A binder for this PilZ domain-containing protein from Desulfobotulus has to cover a face built mostly of beta strands, where greasy side chains lie among polar and charged ones. Burying the greasy groups generally pays, while each polar group that loses its water needs a new partner.

The target sequence: MIQTKNPAEKRRFPFRPETRNLIHFTVLGEEGAITMQGMGRTLNISLGGVLLEIHAPVPEGKKVQLSMGMGDDVLDLDAVVAHARPSGKNTIYAGLSFLPMTGPKAKLLSLFIEQFESE

The starting minibinder, 67 residues long: MEIEIDEEEFEPAKYILEDQSIKSALKMLGHQIKKFPEIKDEEVKKESAKDIKYMIIFIKEKIEEEQ

Co-folded model of the target and the binder:
């Protein structure tokens, strides 16, 4: 049996509010070894991914463990570096695509993002 | 011996943290300390220690500003 995605999920990804949340990341290599780490902030976020401003040139295609400040909590997300480019300042803009997450985690992220719809 | 802080080393962390609360920064600092022993590569570990140092400096200065 082939599982199909709910069509409404495509429409959630276009909503991508600007954010400024503190983050910490680790880049994973072979056997899950941490090959890079750093701090930064979010610039925008959706259910499908996040744009970060960071100080380290992260390699495209690598797996990343992201820890994002969400009010008084930290949300841990798994992702892949989709693109990375210099900001024109002394920083890097990195776009991450989220890997599949558990239902409860997706719900928490959705609730966080929905806060910006009422503004 | 006093702790020496190079202003150029501090400035990059400052802009990342400037809109963050002390509570949020403390929670993230705790997370960074927890991750630190998982790092085996010496160069990555040095960078993590530097980021932890900058986070501590930021939190200290933020507390002092609120006095």
């Amino acid at each position: 049996m082939i599982q199909t995605k709910n069509p409404a999920e495509k429409r959630r990804f276009p909503f991508r509010p600007e954010t400024r949340n503190l983050i910490h990341f680790t880049v994973l290599g072979e056997e899950g070894a941490i090959t890079m780490q750093g701090m930064g902030r979010t610039l925008n976020i959706s259910l499908g991914g996040v744009l970060l401003e960071i100080h380290a040139p992260v390699p495209e295609g690598k797996k990343v463990q992201l820890s994002m400040g969400m009010g008084d909590d930290v949300l841990d997300l798994d992702a892949v570096v989709a693109h990375a480019r210099p900001s024109g300042k002394n920083t890097i803009y990195a776009g991450l695509s989220f890997l599949p997450m558990t239902g409860p985690k997706a719900k928490l992220l959705s609730l966080f993002i929905e806060q910006f719809e009422s503004e | 011996m006093e702790i020496e802080i190079d202003e150029e080393e501090f400035e990059p962390a400052k802009y990342i943290l400037e809109d963050q609360s002390i509570k949020s920064a403390l929670k993230m600092l705790g997370h960074q300390i927890k991750k630190f022993p998982e790092i085996k590569d010496e160069e990555v570990k040095k960078e993590s220690a530097k980021d932890i140092k900058y986070m501590i400096i930021f939190i200290k200065e933020k507390i002092e500003e609120e006095q």

Nothing here is measured in a laboratory: every structure and effect is a computed prediction. Each design is built on, and compared with, the best so far, called the template.

With glutamate in place of Gln20, the binder's predicted affinity falls steeply. In the loop after helix 1, the glutamine hydrogen-bonds to the backbone of target Arg20. Glutamate still touches target Leu22 but loses that bond, perhaps because a carboxylate has no hydrogen to donate.

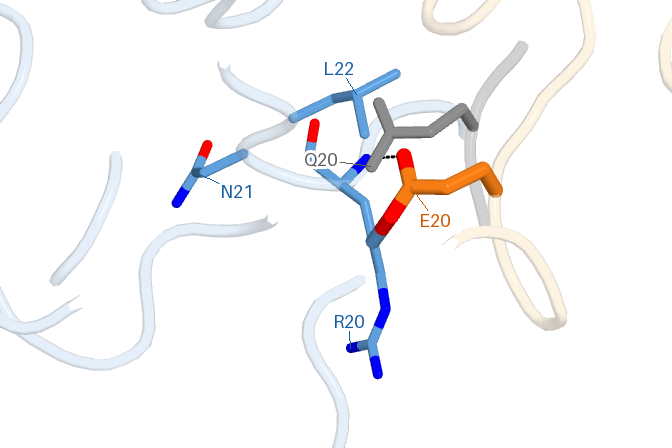
Glutamate (orange) in place of Gln20 (gray), with target Arg20, Asn21 and Leu22 in blue. The close-ups each come from a single predicted structure, whose polar contacts are dashed; the discussion ignores those that don't recur across predictions.

If we introduce threonine in place of Ile16, we see tighter predicted binding. This helix 1 position trades target Gly40 and His55 for Asn21 and Leu22, a mixed patch that may suit a small, partly polar side chain. Binder Pro12 also reaches target Arg41 and Glu53. This design becomes the template.

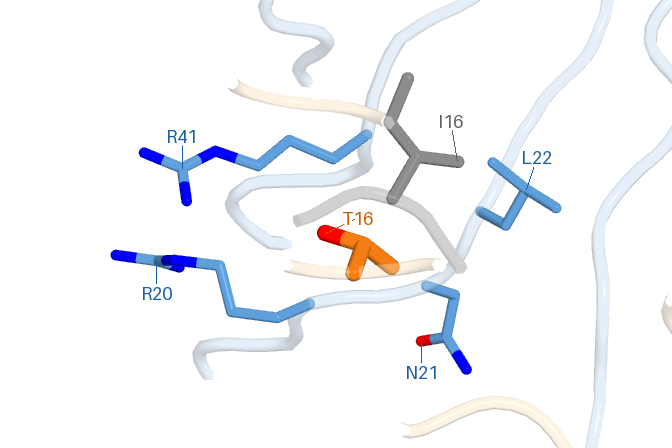
Threonine in place of Ile16 near target Asn21 and Leu22, with the old binder laid onto the new pose.

In terms of binding, leucine in place of Met28 presumably makes the binder far inferior to the template. From helix 2, methionine spreads across the target's strands. Leucine gains target Met39 but gives up Ile23, His24 and Met68, so in these surroundings the shorter, branched chain seems to fit poorly.

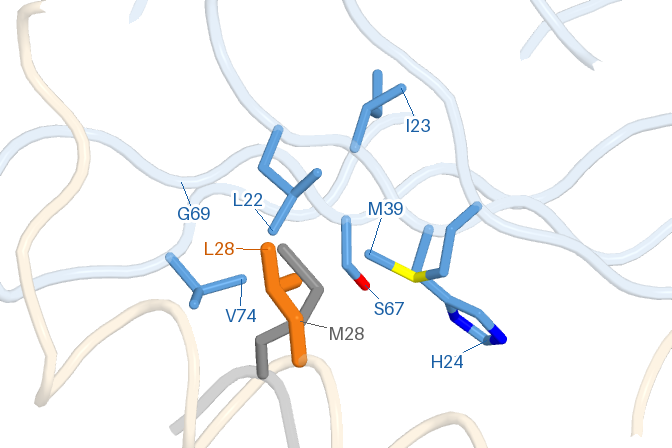
Leucine in place of Met28, among target Leu22, Ile23, His24, Met39 and Val74.

Valine in place of Ile39 is a predicted impairment. Both residues, in the loop after helix 2, rest against target Ile34, so the local contacts do not explain it. Farther away, binder Pro12 and Thr16 lose contacts.

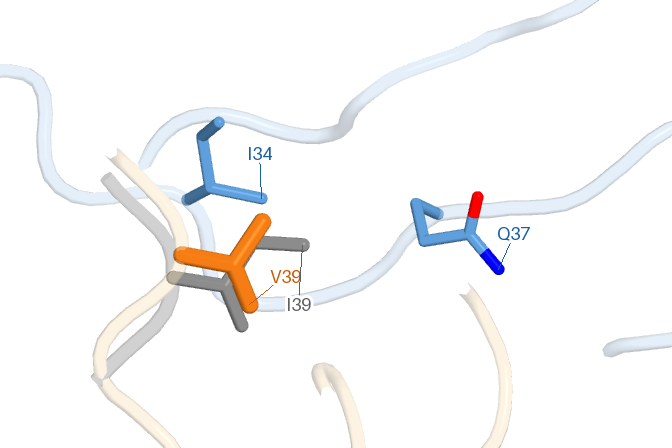
Valine in place of Ile39, beside target Ile34 and Gln37.

The modelled interface with isoleucine in place of Ser48 is likely far worse than the template's. The helix 3 serine lies against target Gln37, whereas the variant cannot be placed reliably on the target at all. There may be too little room for a branched hydrocarbon.

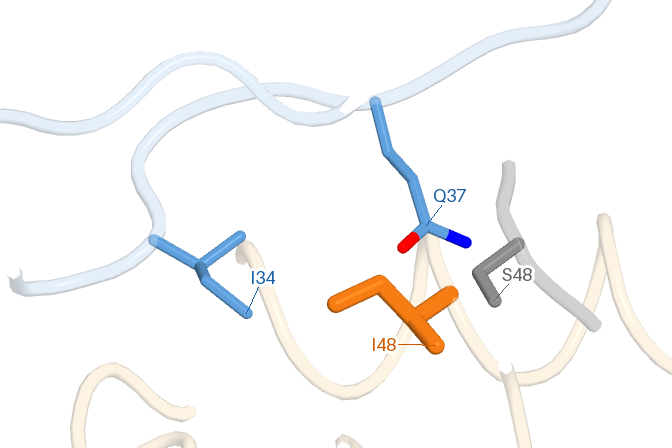
Isoleucine in place of Ser48, with target Ile34 and Gln37.

The next design puts leucine in place of Met28, lysine in place of His31, leucine in place of Gln32 and asparagine in place of Lys35, and what it does to predicted binding is improve it. The pose shifts as helix 2 finds new partners. Its Lys31 forms a salt bridge with target Asp76, its Leu32 covers target His24 and Gln37 through Met39, and its Asn35 hydrogen-bonds to target Thr26 and Gln37. No single change can claim the gain, but binder Leu28, so costly alone, evidently depends on its neighbours. All four enter the template.

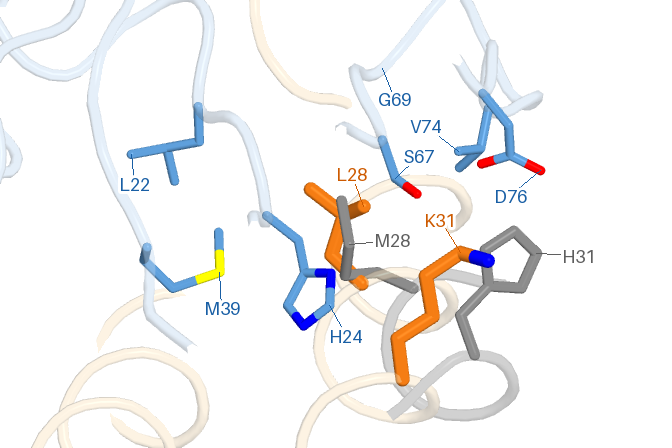
Leucine in place of Met28 and lysine in place of His31, with target Leu22, His24, Ser67 and Asp76.

With glutamate in place of Tyr15, lysine in place of Glu38, asparagine in place of Val44 and aspartate in place of Tyr54, predicted affinity stays about where it was. The pose shifts and binder position 15 leaves target Phe116, while Asn44 bonds to the backbone of target Thr35 and Asp54 pairs with target Arg12. Gains and losses may cancel, and the template stands.

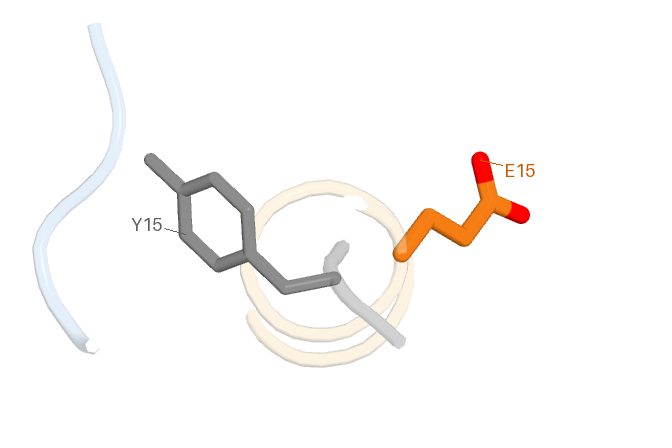
Glutamate in place of Tyr15, with the old binder laid onto the new pose.

If we put leucine in place of Ala13, tighter binding is predicted. The helix 1 alanine only grazes target Asn44. In a shifted pose, leucine settles onto target Leu22, Met39 and Gly40, plausibly shielding this greasy patch from water. The change joins the template.

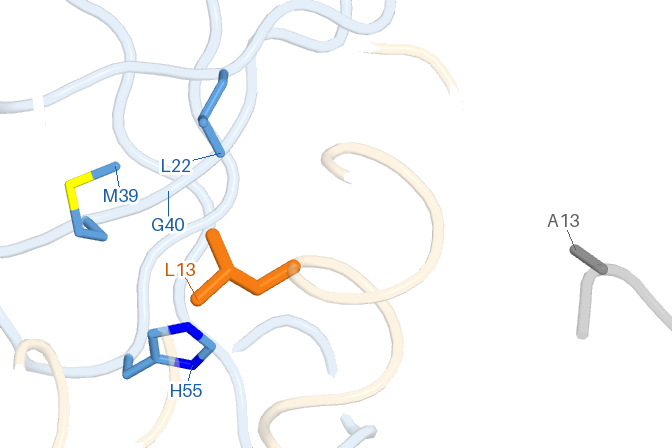
Leucine in place of Ala13 near target Leu22, Met39 and Gly40, with the old binder laid onto the new pose.

Phenylalanine in place of Pro12 is expected to make the binder inferior to the template. The ring keeps proline's contacts with target Arg41 and Glu53 and adds Gly40 and His55, but binder Phe10, Thr16 and Asp51 each lose a partner. A local gain may thus disturb the wider fit.

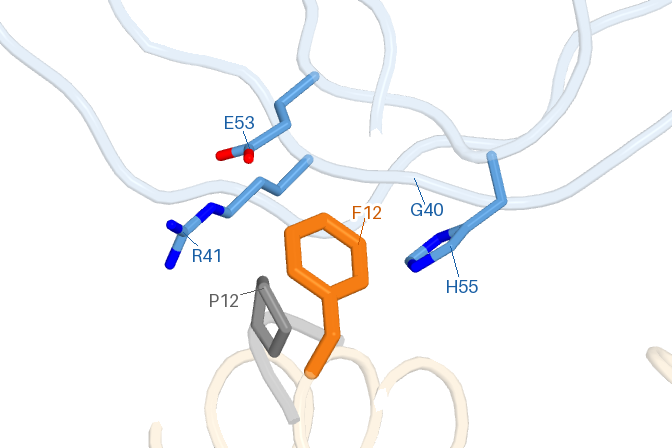
Phenylalanine in place of Pro12, with target Gly40, Arg41, Glu53 and His55.

Lysine in place of Glu9 is a probable wash for predicted binding. Either helix 1 residue touches the uncharged target Asn90, which suggests that the sign of the charge matters little here. The template keeps its glutamate.

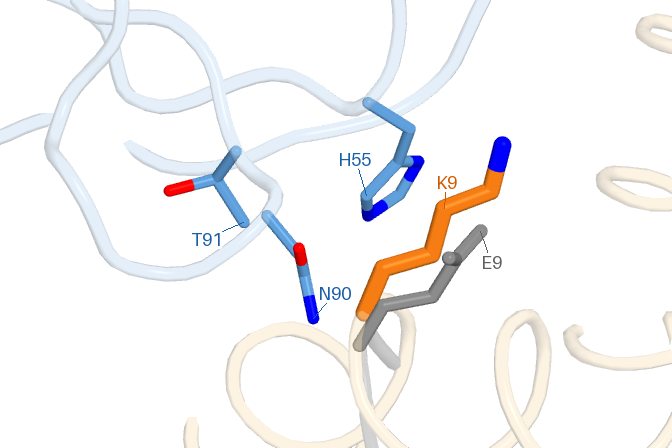
Lysine in place of Glu9, near target His55, Asn90 and Thr91.

The computed interface with methionine in place of Gln20 is likely worse than the template's. Here the glutamine hydrogen-bonds to the backbone of target Leu22 and touches Gly69. Methionine only leans on that leucine, again pointing to the value of an amide.

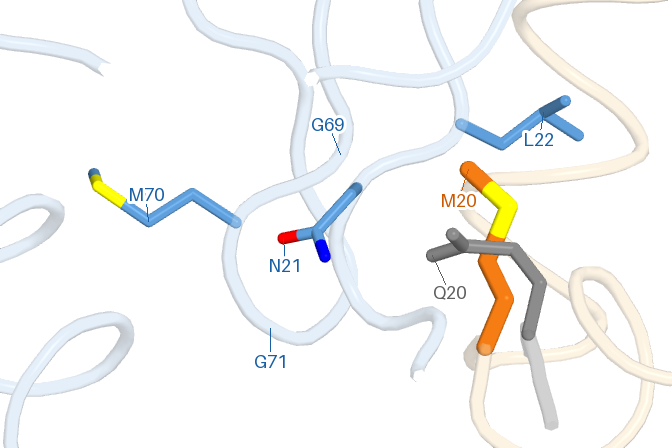
Methionine in place of Gln20, with target Asn21, Leu22 and Gly69.

What leucine in place of Glu9, phenylalanine in place of Leu17, glutamate in place of Leu32 and serine in place of Asp51 together do to predicted binding is reduce it. Binder positions 9 and 17 keep their partners, and Ser51 swaps packing for a bond to the backbone of target Met39. Binder Glu32 loses contact with that methionine. A charge beside a greasy patch is a plausible culprit, though it is not tested alone.

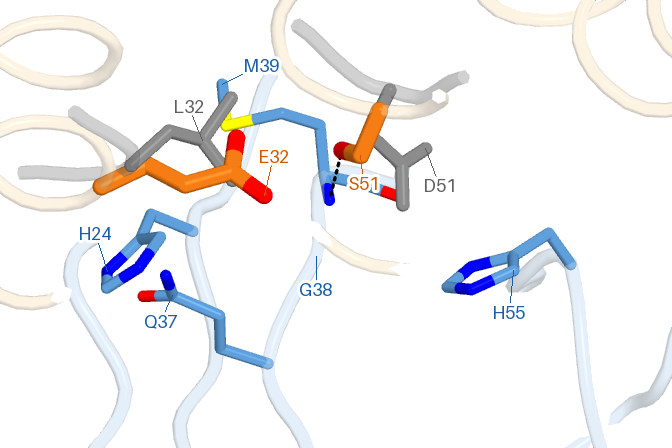
Glutamate in place of Leu32 and serine in place of Asp51, with target His24, Gln37, Gly38 and Met39.

With tryptophan in place of Pro12, isoleucine in place of Thr16, asparagine in place of Gln20 and valine in place of Ser24, modelled affinity holds roughly steady. Tryptophan hydrogen-bonds to target Glu53, and asparagine to the backbone of target Arg20 and Leu22. Against this, isoleucine loses target Asn21, and valine forfeits serine's bond to the backbone of target Gly71. The exchanges may balance, and none is carried forward.

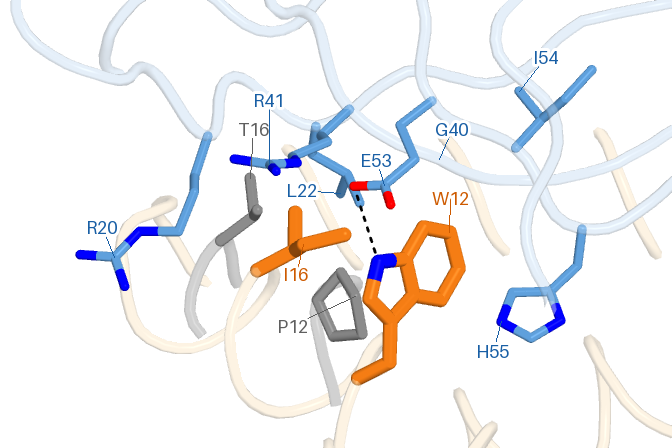
Tryptophan in place of Pro12 and isoleucine in place of Thr16, with target Leu22, Arg41, Glu53 and His55.

If we introduce glutamine in place of Glu38, we see steady predicted binding. Late in helix 2, either side chain merely brushes target Ile34, so there is probably little to gain or lose. The template is unchanged.

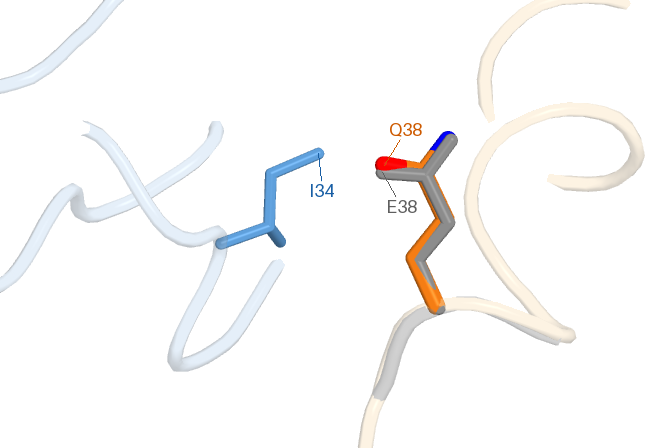
Glutamine in place of Glu38, near target Ile34.

Methionine in place of Leu28, histidine in place of Lys31, lysine in place of Asn35 and phenylalanine in place of Asp51 are predicted to make the binder far inferior to the template. Restoring three starting residues loses the salt bridge to target Asp76 and asparagine's bonds to target Thr26 and Gln37, and methionine now reaches only target Leu22 and Ile23. The new ring, lying over target Gln37 through Met39, may share the blame.

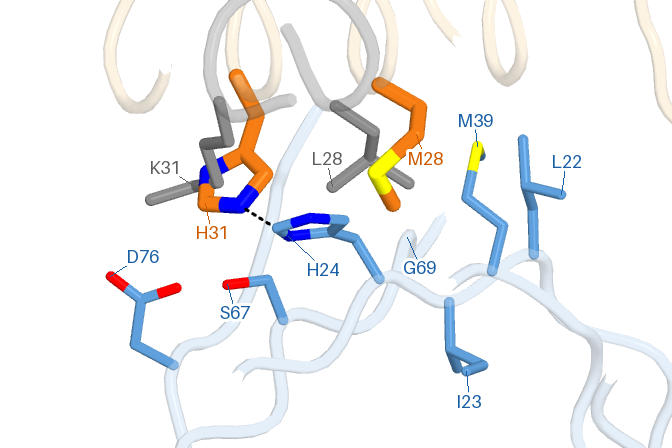
Methionine in place of Leu28 and histidine in place of Lys31, with target Leu22, Ile23, His24, Ser67 and Asp76.

Isoleucine in place of Leu28 is a probable impairment of computed binding. It keeps target Leu22, Ile23 and His24 but loses Met39, Ser67 and Val74. Since the two side chains are isomers, shape is the likely cause: isoleucine branches closer to the backbone.

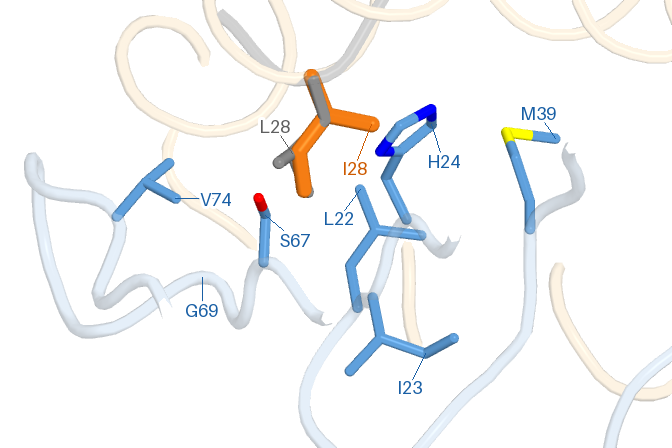
Isoleucine in place of Leu28, among target Leu22, Ile23, His24, Met39, Ser67 and Val74.

The best design, predicted to bind far better than the start, carries Leu13, Thr16, Leu28, Lys31, Leu32 and Asn35: MEIEIDEEEFEPLKYTLEDQSIKSALKLLGKLIKNFPEIKDEEVKKESAKDIKYMIIFIKEKIEEEQ

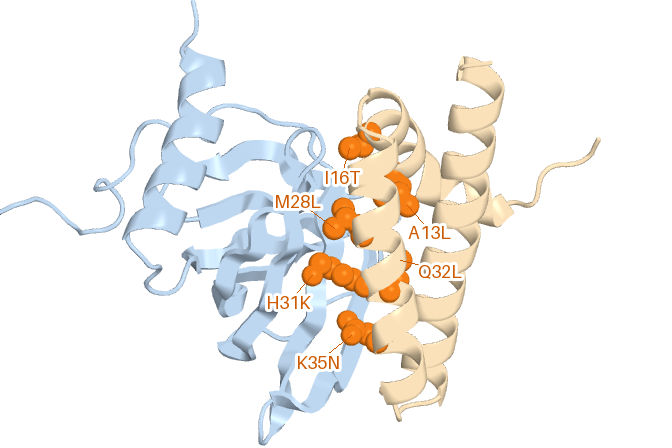
The final complex, with the target pale blue, the binder pale orange and the changed side chains as orange spheres.

The predictions favor a hydrophobic centre, with leucines at binder positions 13, 28 and 32 covering the patch around target Leu22 and Met39. Leucine at 28 is favored only in company with the other helix 2 changes. Around this centre they favor polar partners: threonine at 16 beside target Asn21, an amide at 20 for the target backbone, lysine at 31 for target Asp76, asparagine at 35 for target Thr26 and Gln37, and a small serine at 48. Binder positions 9 and 38 appear tolerant. The predictions argue against glutamate or methionine at 20, isoleucine at 28 or 48, valine at 39, phenylalanine at 12 and, less certainly, a negative charge at 32.